# Substitutions in a minibinder against 2-amino-3-carboxymuconate-6-semialdehyde decarboxylase

The target is 2-amino-3-carboxymuconate-6-semialdehyde decarboxylase from Rhabditida.

Target sequence: MFKSTSNYPKFDIHAHVLPKDIPDFEKQFGYGGFITLKTNDNYSDGSRDMIKNGQLFRTVQKNCFDTEARIKDMDNAKVNVQCISTVPVMFNYWAKPEDAEITSRFVNDDIYNQCQKYPDRLVPMGTLPLQNIELSIKVSWILINLL

Starting binder: GHLGSSMILEFENEKELRAFRNLVKQVLNLLQQNPGQLSEDVLRRILDLAKKFAKDNGLNDEEKEEVREAVKSIIKQAYQLYDDDFLSFFQ

Here is the predicted structure of the unmutated complex.
């Protein structure tokens, strides 16, 4: 069933995405630490800069935030389906809880909307409330008895 | 080529891929419908879904292990339990 050849359909269950347009949460909430995307005309491939506290955090390729570019890359890699979730820097669990709830809802809505463009190709994974390390151990223990 | 850690599963045909996609959707829906602390009841229901998938598709022991790791990855991603692994995403 699961085989490692280029001719078999593929499902990537661990893929990450950024919103194409990220609101200025720093302005909205009045404190820093939030990510925005800035276009830089010097990048010919459509890459953008992630900005945090006015400084470059990381440059990301177009497929990170552009759904059509992602589908093209999936086609070139012969990946039929991806399950996509947000990148960790967008979790914002360091922020005030009420503000983090707002940003989480935005990110989850964005992921859902991206997947609706290609429902046969993209499966949305929204983030859930944070769990502690004890739960991670419990999940691993119970899954040992799977099957 | 991907954005961070990857777990790519390959299938003999599109029918088997769609069956696994349905399993993933069922697991995610169950988690989303029970967003509080992950209970033993929810975990048992997830295990039942995975057992049914394994039975319906005649999985061998290696394939069962791949499903186990995939379901484990899905749960951990949904609850953000491996944040440090995501930092390589931006390399």

None of these binders has been made or assayed, and all structures and binding effects are predictions.

1. L47I leaves predicted binding essentially unchanged relative to the template, the best design so far, which here is the starting binder. In the binder's second helix, leucine lies against target I142 and L146, whereas isoleucine meets target L143 and L146. This hydrophobic patch appears to accept either shape. The template keeps leucine.

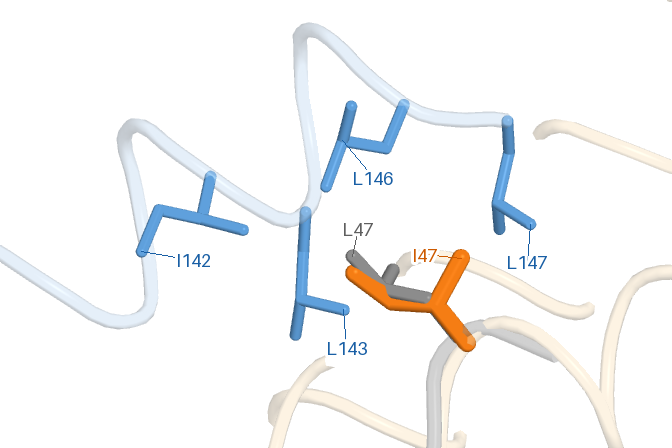
L47I beside target I142, L143, L146 and L147, with the old side chain gray, the new one orange and target residues blue. Dashes in these pictures mark polar contacts in a single prediction; the description keeps to bonds found in a majority of the models.

2. L9D, F20L and A54M together are predicted to destabilize the complex severely. No reliable binding mode emerges. In the template, strand residue L9 touches target F2 and pairs its backbone with target F11, F20 of the first helix rests on that same F11, and A54 has no lasting contact. Added charge and a lost ring could both disturb this nonpolar region, but their effects cannot be separated. The template stands.

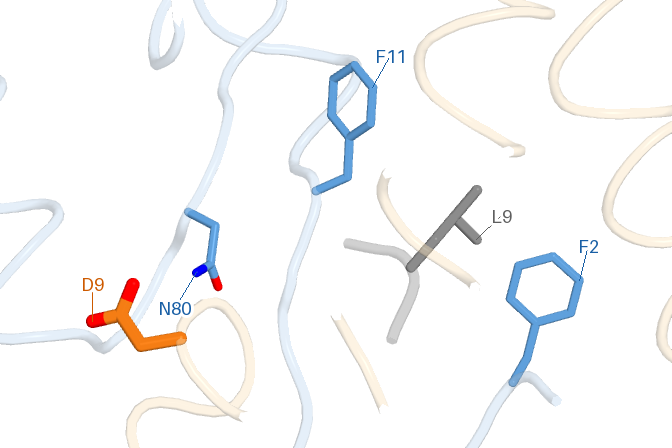
L9D, overlaid on the template's pose, with target F2, F11 and N80.

3. With A50K, N57P and E63D, the predicted loss is large. The model cannot place the mutant with confidence. In the template's second helix, A50 grazes target L147 and N57 makes no persistent contact, while E63 in the third hydrogen-bonds to the backbone of target F2. Proline may disrupt its helix, or the shorter aspartate may fall short of its partner. None is retained.

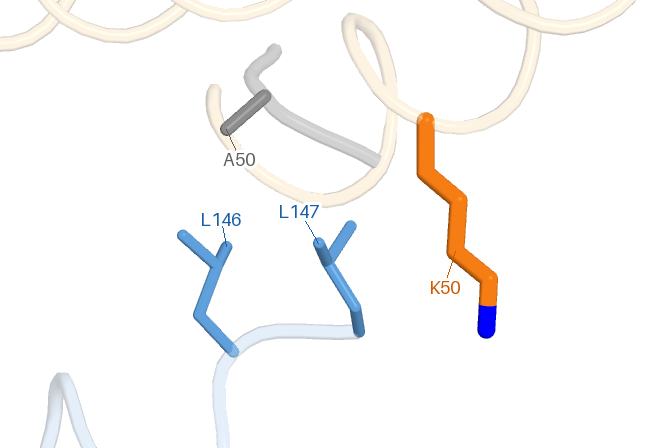
A50K, overlaid on the template's pose, near target L146 and L147.

4. The mutant carrying F20W, Y82W and F89H greatly underperforms in silico. Its placement is too uncertain to assign contacts. Of the original residues, only F20 packs firmly, against target F11; loop residue Y82 has no stable partner, and F89 in the last helix just brushes target R58. Crowding by the larger ring at 20 is one possible cause. The template is unchanged.

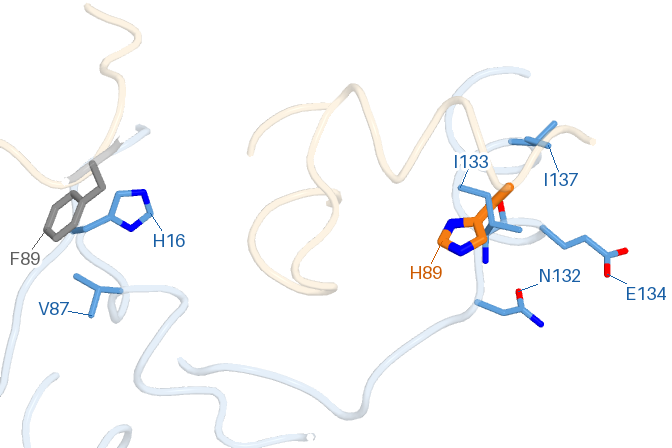
F89H, overlaid on the template's pose, with target H16, V87, I133 and I137.

5. When I75V, A78G and F90L are combined, the modelled interface deteriorates. In the third helix, V75 nearly loses touch with target V139, and G78 keeps a backbone hydrogen bond to target L128 but no longer packs there. L90 gives up phenylalanine's contact with target V87 for a glancing one with V89. All three side chains shrink, suggesting a cost in buried surface. The mutant is dropped.

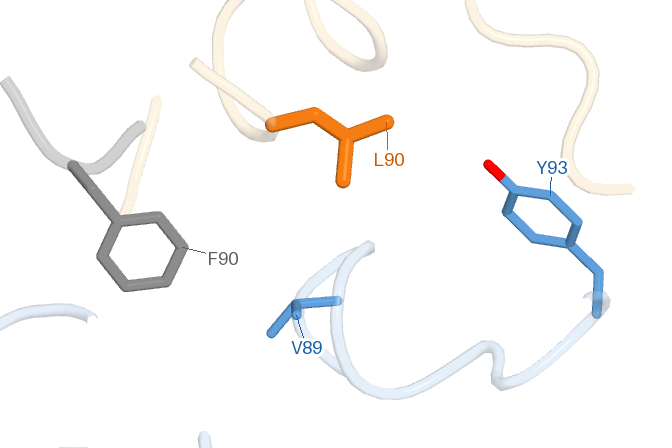
F90L near target V89 and Y93, with the template overlaid on the mutant's pose.

6. L17F is predicted to stabilize the complex. In the first helix, the ring keeps leucine's contacts with target N80 and V81 and exchanges target P9 and K10 for T5 and F11. The binder shifts: its E14 gains hydrogen bonds to target T5, while its R21 and K25 leave target V123. The larger aromatic face probably fills the site better, though the repositioning may also contribute. This mutant becomes the template.

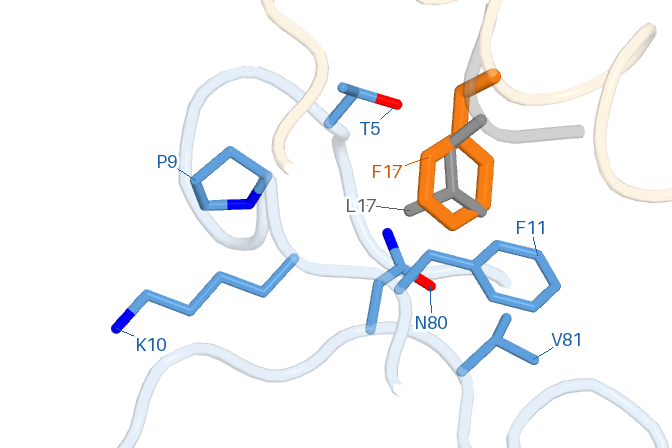
L17F among target T5, P9, K10, F11, N80 and V81.

7. I8V has no appreciable effect on predicted binding. Both β-branched residues suit a strand, and both lie against target K10 and D12. Neighboring binder L9 loses contact with target I13, apparently at little cost. Isoleucine stays.

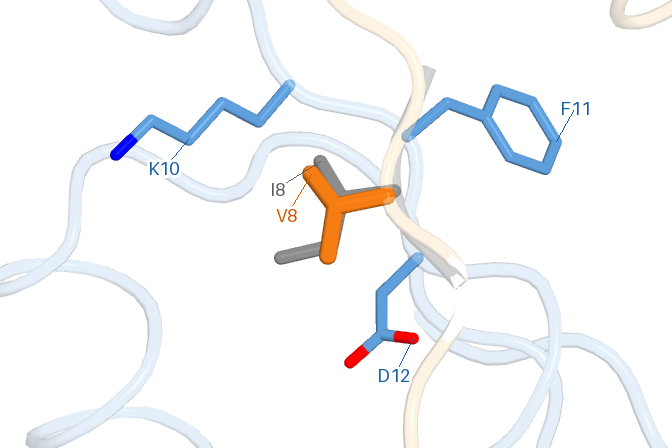
I8V opposite target K10, F11 and D12.

8. A78E brings a predicted gain. At the end of the third helix, alanine offers only its backbone hydrogen bond to target L128. Glutamate preserves it, packs against target M125 and L128, and adds hydrogen bonds to the backbone of target G126 and T127 and to the T127 side chain. Its length and carboxylate seem well matched to the polar groups this loop exposes. The substitution joins the template.

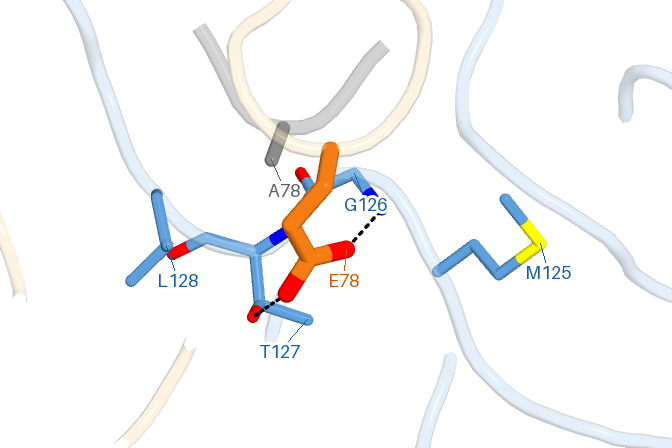
A78E beside target M125, G126, T127 and L128.

9. A mutant with M7L, K25R and L31I is predicted to bind better. Like methionine, L7 pairs its backbone with target I13 and packs against it, just ahead of the binder's strand. In the first helix, neither lysine nor arginine at 25 has a lasting partner, but I31 settles onto target L128, which leucine scarcely reached. Binder K72 also gains target I144. Closer hydrophobic packing is a plausible explanation, although no substitution is isolated. All three are carried forward.

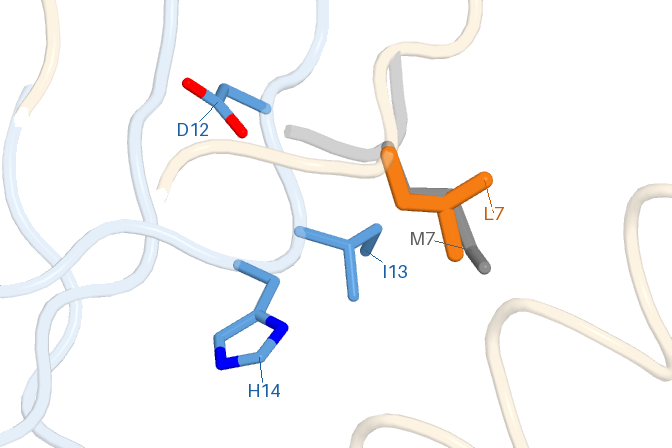
M7L alongside target D12, I13 and H14.

10. F17D produces a large predicted loss. No dependable model of the complex remains. The template's ring sits among target T5, F11, N80 and V81, and a short carboxylate would probably leave this space unfilled while being costly to strip of water. Given phenylalanine's advantage over leucine, the site seems to reward hydrophobic bulk. F17 is kept.

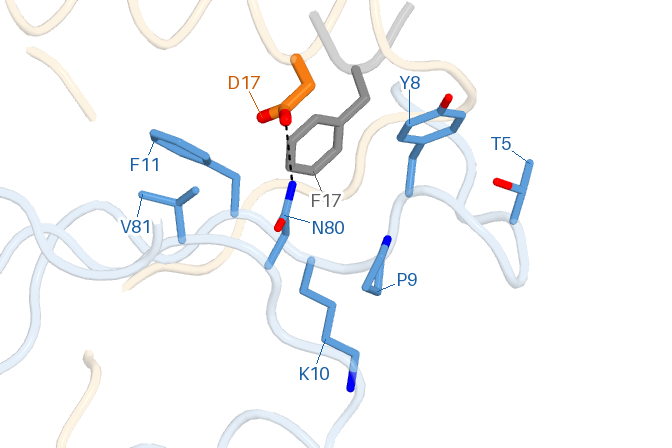
F17D among target T5, F11, N80 and V81.

11. Combining N13R, F20Y and Q37N is predicted to destabilize the complex greatly. The mutant finds no well-defined position. In the template, loop residue N13 only skims target T5, and loop residue Q37 skims target L135 and S136, whereas F20 packs against target F11 and I13. A hydroxyl may be unwelcome there, but no replacement of F20 has been examined alone. The template is retained.

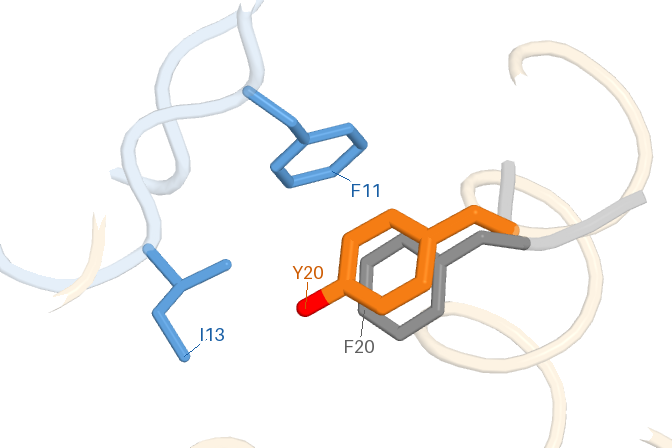
F20Y next to target F11 and I13.

12. The modelled interface deteriorates sharply with R21I, L81I and Y82F. In the first helix, arginine spans target F2, F11, V81 and D120 and hydrogen-bonds to the D120 backbone; isoleucine reaches only F11. In the loop after the third helix, I81 trades target I137 for V139, and F82 loses tyrosine's contact with target F91. Removing arginine's reach and polar tip is a likely contributor, though unproven. None is adopted.

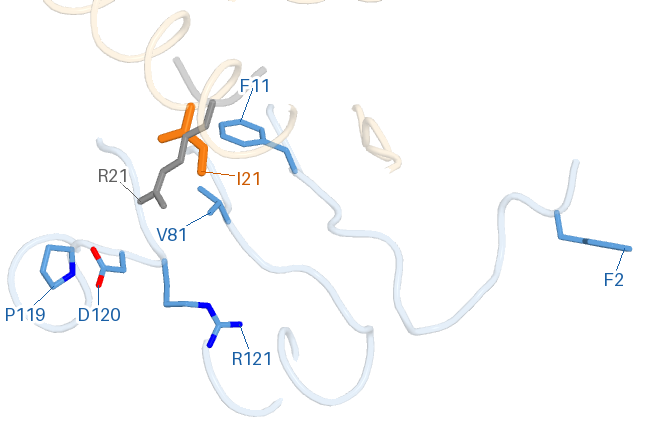
R21I with target F2, F11, V81 and D120.

13. The reversion E78A is predicted to bind worse. In the current template, glutamate lies against target M125 and hydrogen-bonds to the G126 backbone, while alanine makes only marginal contact with that loop. Binder I31 also comes away from target L128. This agrees with mutant 8 and supports a role for the long polar side chain, which stays.

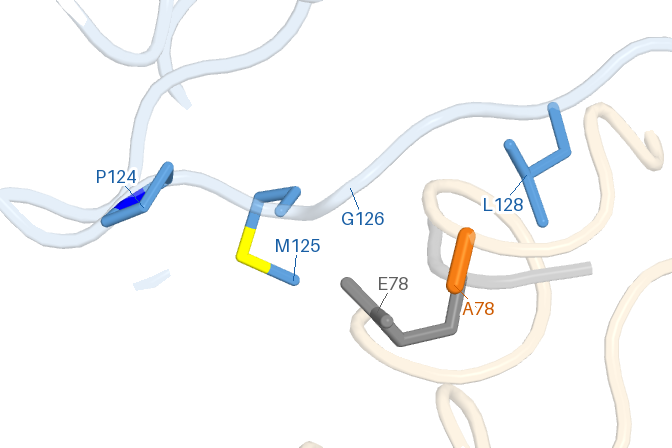
E78A beside target P124, M125, G126 and L128.

14. Q77R underperforms the template in silico. Glutamine, in the third helix, hydrogen-bonds to target S85 and the backbone of target I13, and packs against target H14 and M125. Arginine keeps the S85 bond and the packing, but exchanges the I13 bond for bonds to target H14 and H16. The new bonds evidently do not compensate, perhaps because a compact, neutral amide fits this recess better than a bulky cation. Glutamine remains.

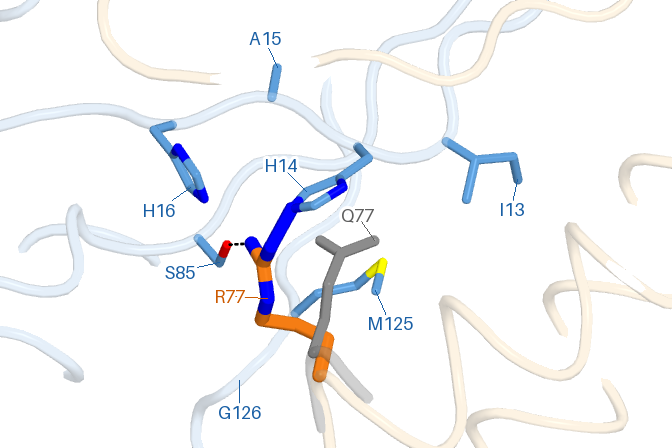
Q77R among target I13, H14, H16, S85 and M125.

15. For F17S, E78L and L81V, the model predicts far worse binding. It offers no trustworthy arrangement of the two chains. Serine removes the ring that meets target F11 and V81, leucine cannot make glutamate's hydrogen bond to target G126, and valine shortens the side chain lying on target I137 and S140. Mutants 10 and 13 make the first two changes plausible causes. The template stands.

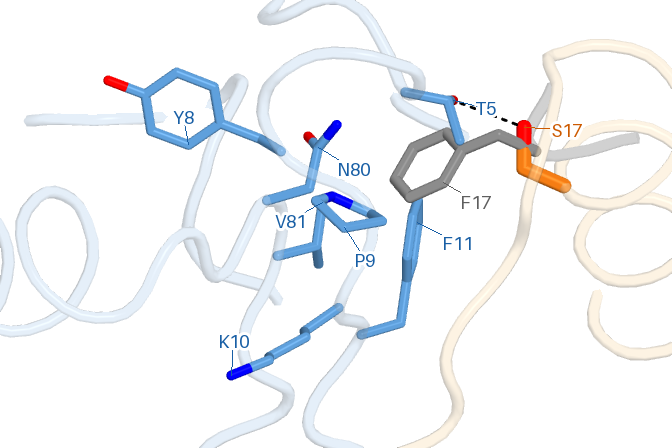
F17S among target T5, F11, N80 and V81.

16. E10Q results in a predicted loss. On the binder's strand, glutamate lies against target P9 and K10; glutamine keeps K10 and turns to target Y8, hydrogen-bonding to its backbone. Meanwhile binder E14 loses its bonds to target T5, and binder F11 stops packing against target F11. These losses, possibly with a weakened attraction to the lysine, seem to outweigh the new bond. Glutamate is kept.

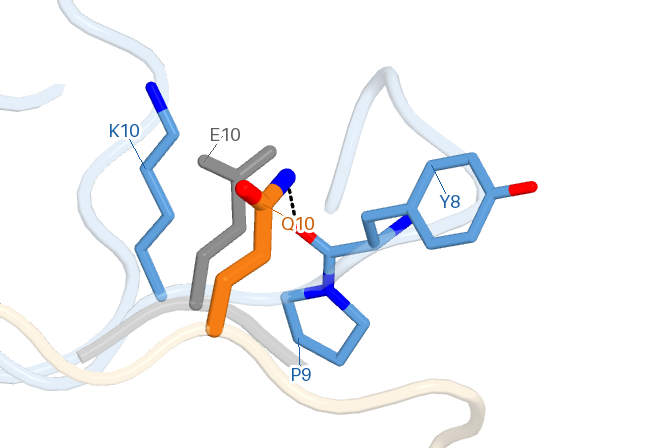
E10Q near target Y8, P9 and K10.

17. Together, L7A, L9K and I31A are predicted to destabilize the complex markedly. A7 and K9 preserve the backbone pairing with target I13 and F11, respectively, and both touch I13. A31 no longer reaches target L128, and binder L3 and R21 lose their packing against target C64 and D120. Backbone pairing thus appears insufficient when hydrophobic side chains are trimmed or replaced by a charge, though the individual costs are unknown. The mutant is discarded.

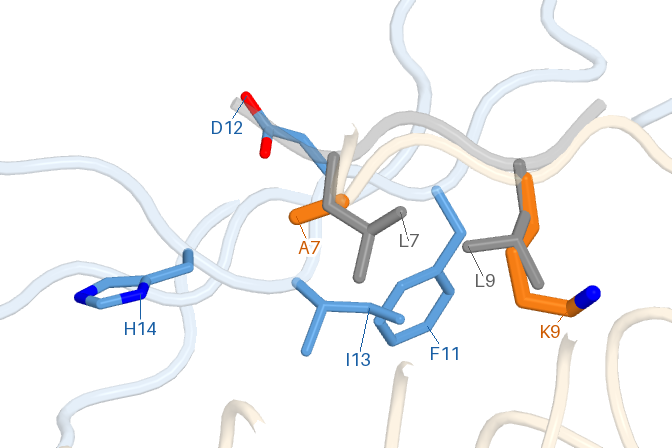
L7A and L9K along target F11, D12, I13 and H14.

The best design is mutant 9, which carries M7L, L17F, K25R, L31I and A78E and is predicted to bind far better than the starting binder.

Final binder: GHLGSSLILEFENEKEFRAFRNLVRQVLNLIQQNPGQLSEDVLRRILDLAKKFAKDNGLNDEEKEEVREAVKSIIKQEYQLYDDDFLSFFQ

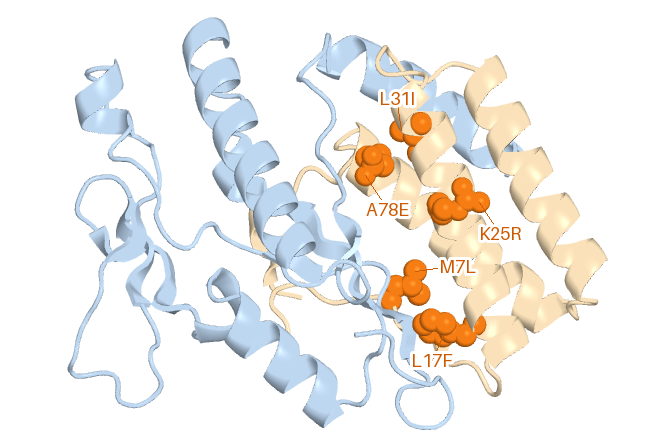
The final complex, with the target pale blue, the binder pale orange and side chains that differ from the start as orange spheres.

The predictions favor a binder that pairs residues 7, 9 and 11 with the target backbone from P9 to I13 and surrounds target F11 with nonpolar surface. The clearest preference is for phenylalanine at binder position 17. At target loop M125–L128, they favor glutamate at binder position 78, able to reach the backbone. Glutamine is preferred to arginine at binder position 77, and glutamate to glutamine at 10. Support for binder F20, the long hydrogen-bonding R21 and sizeable hydrophobic residues at 7, 9 and 31 is less direct, since it comes from combined substitutions. Binder positions 8 and 47 tolerate the conservative aliphatic exchanges tried.

The models argue against a small polar or charged residue at binder position 17, against trimming side chains that pack on the target, and against accepting new hydrogen bonds at the expense of established ones to the target backbone.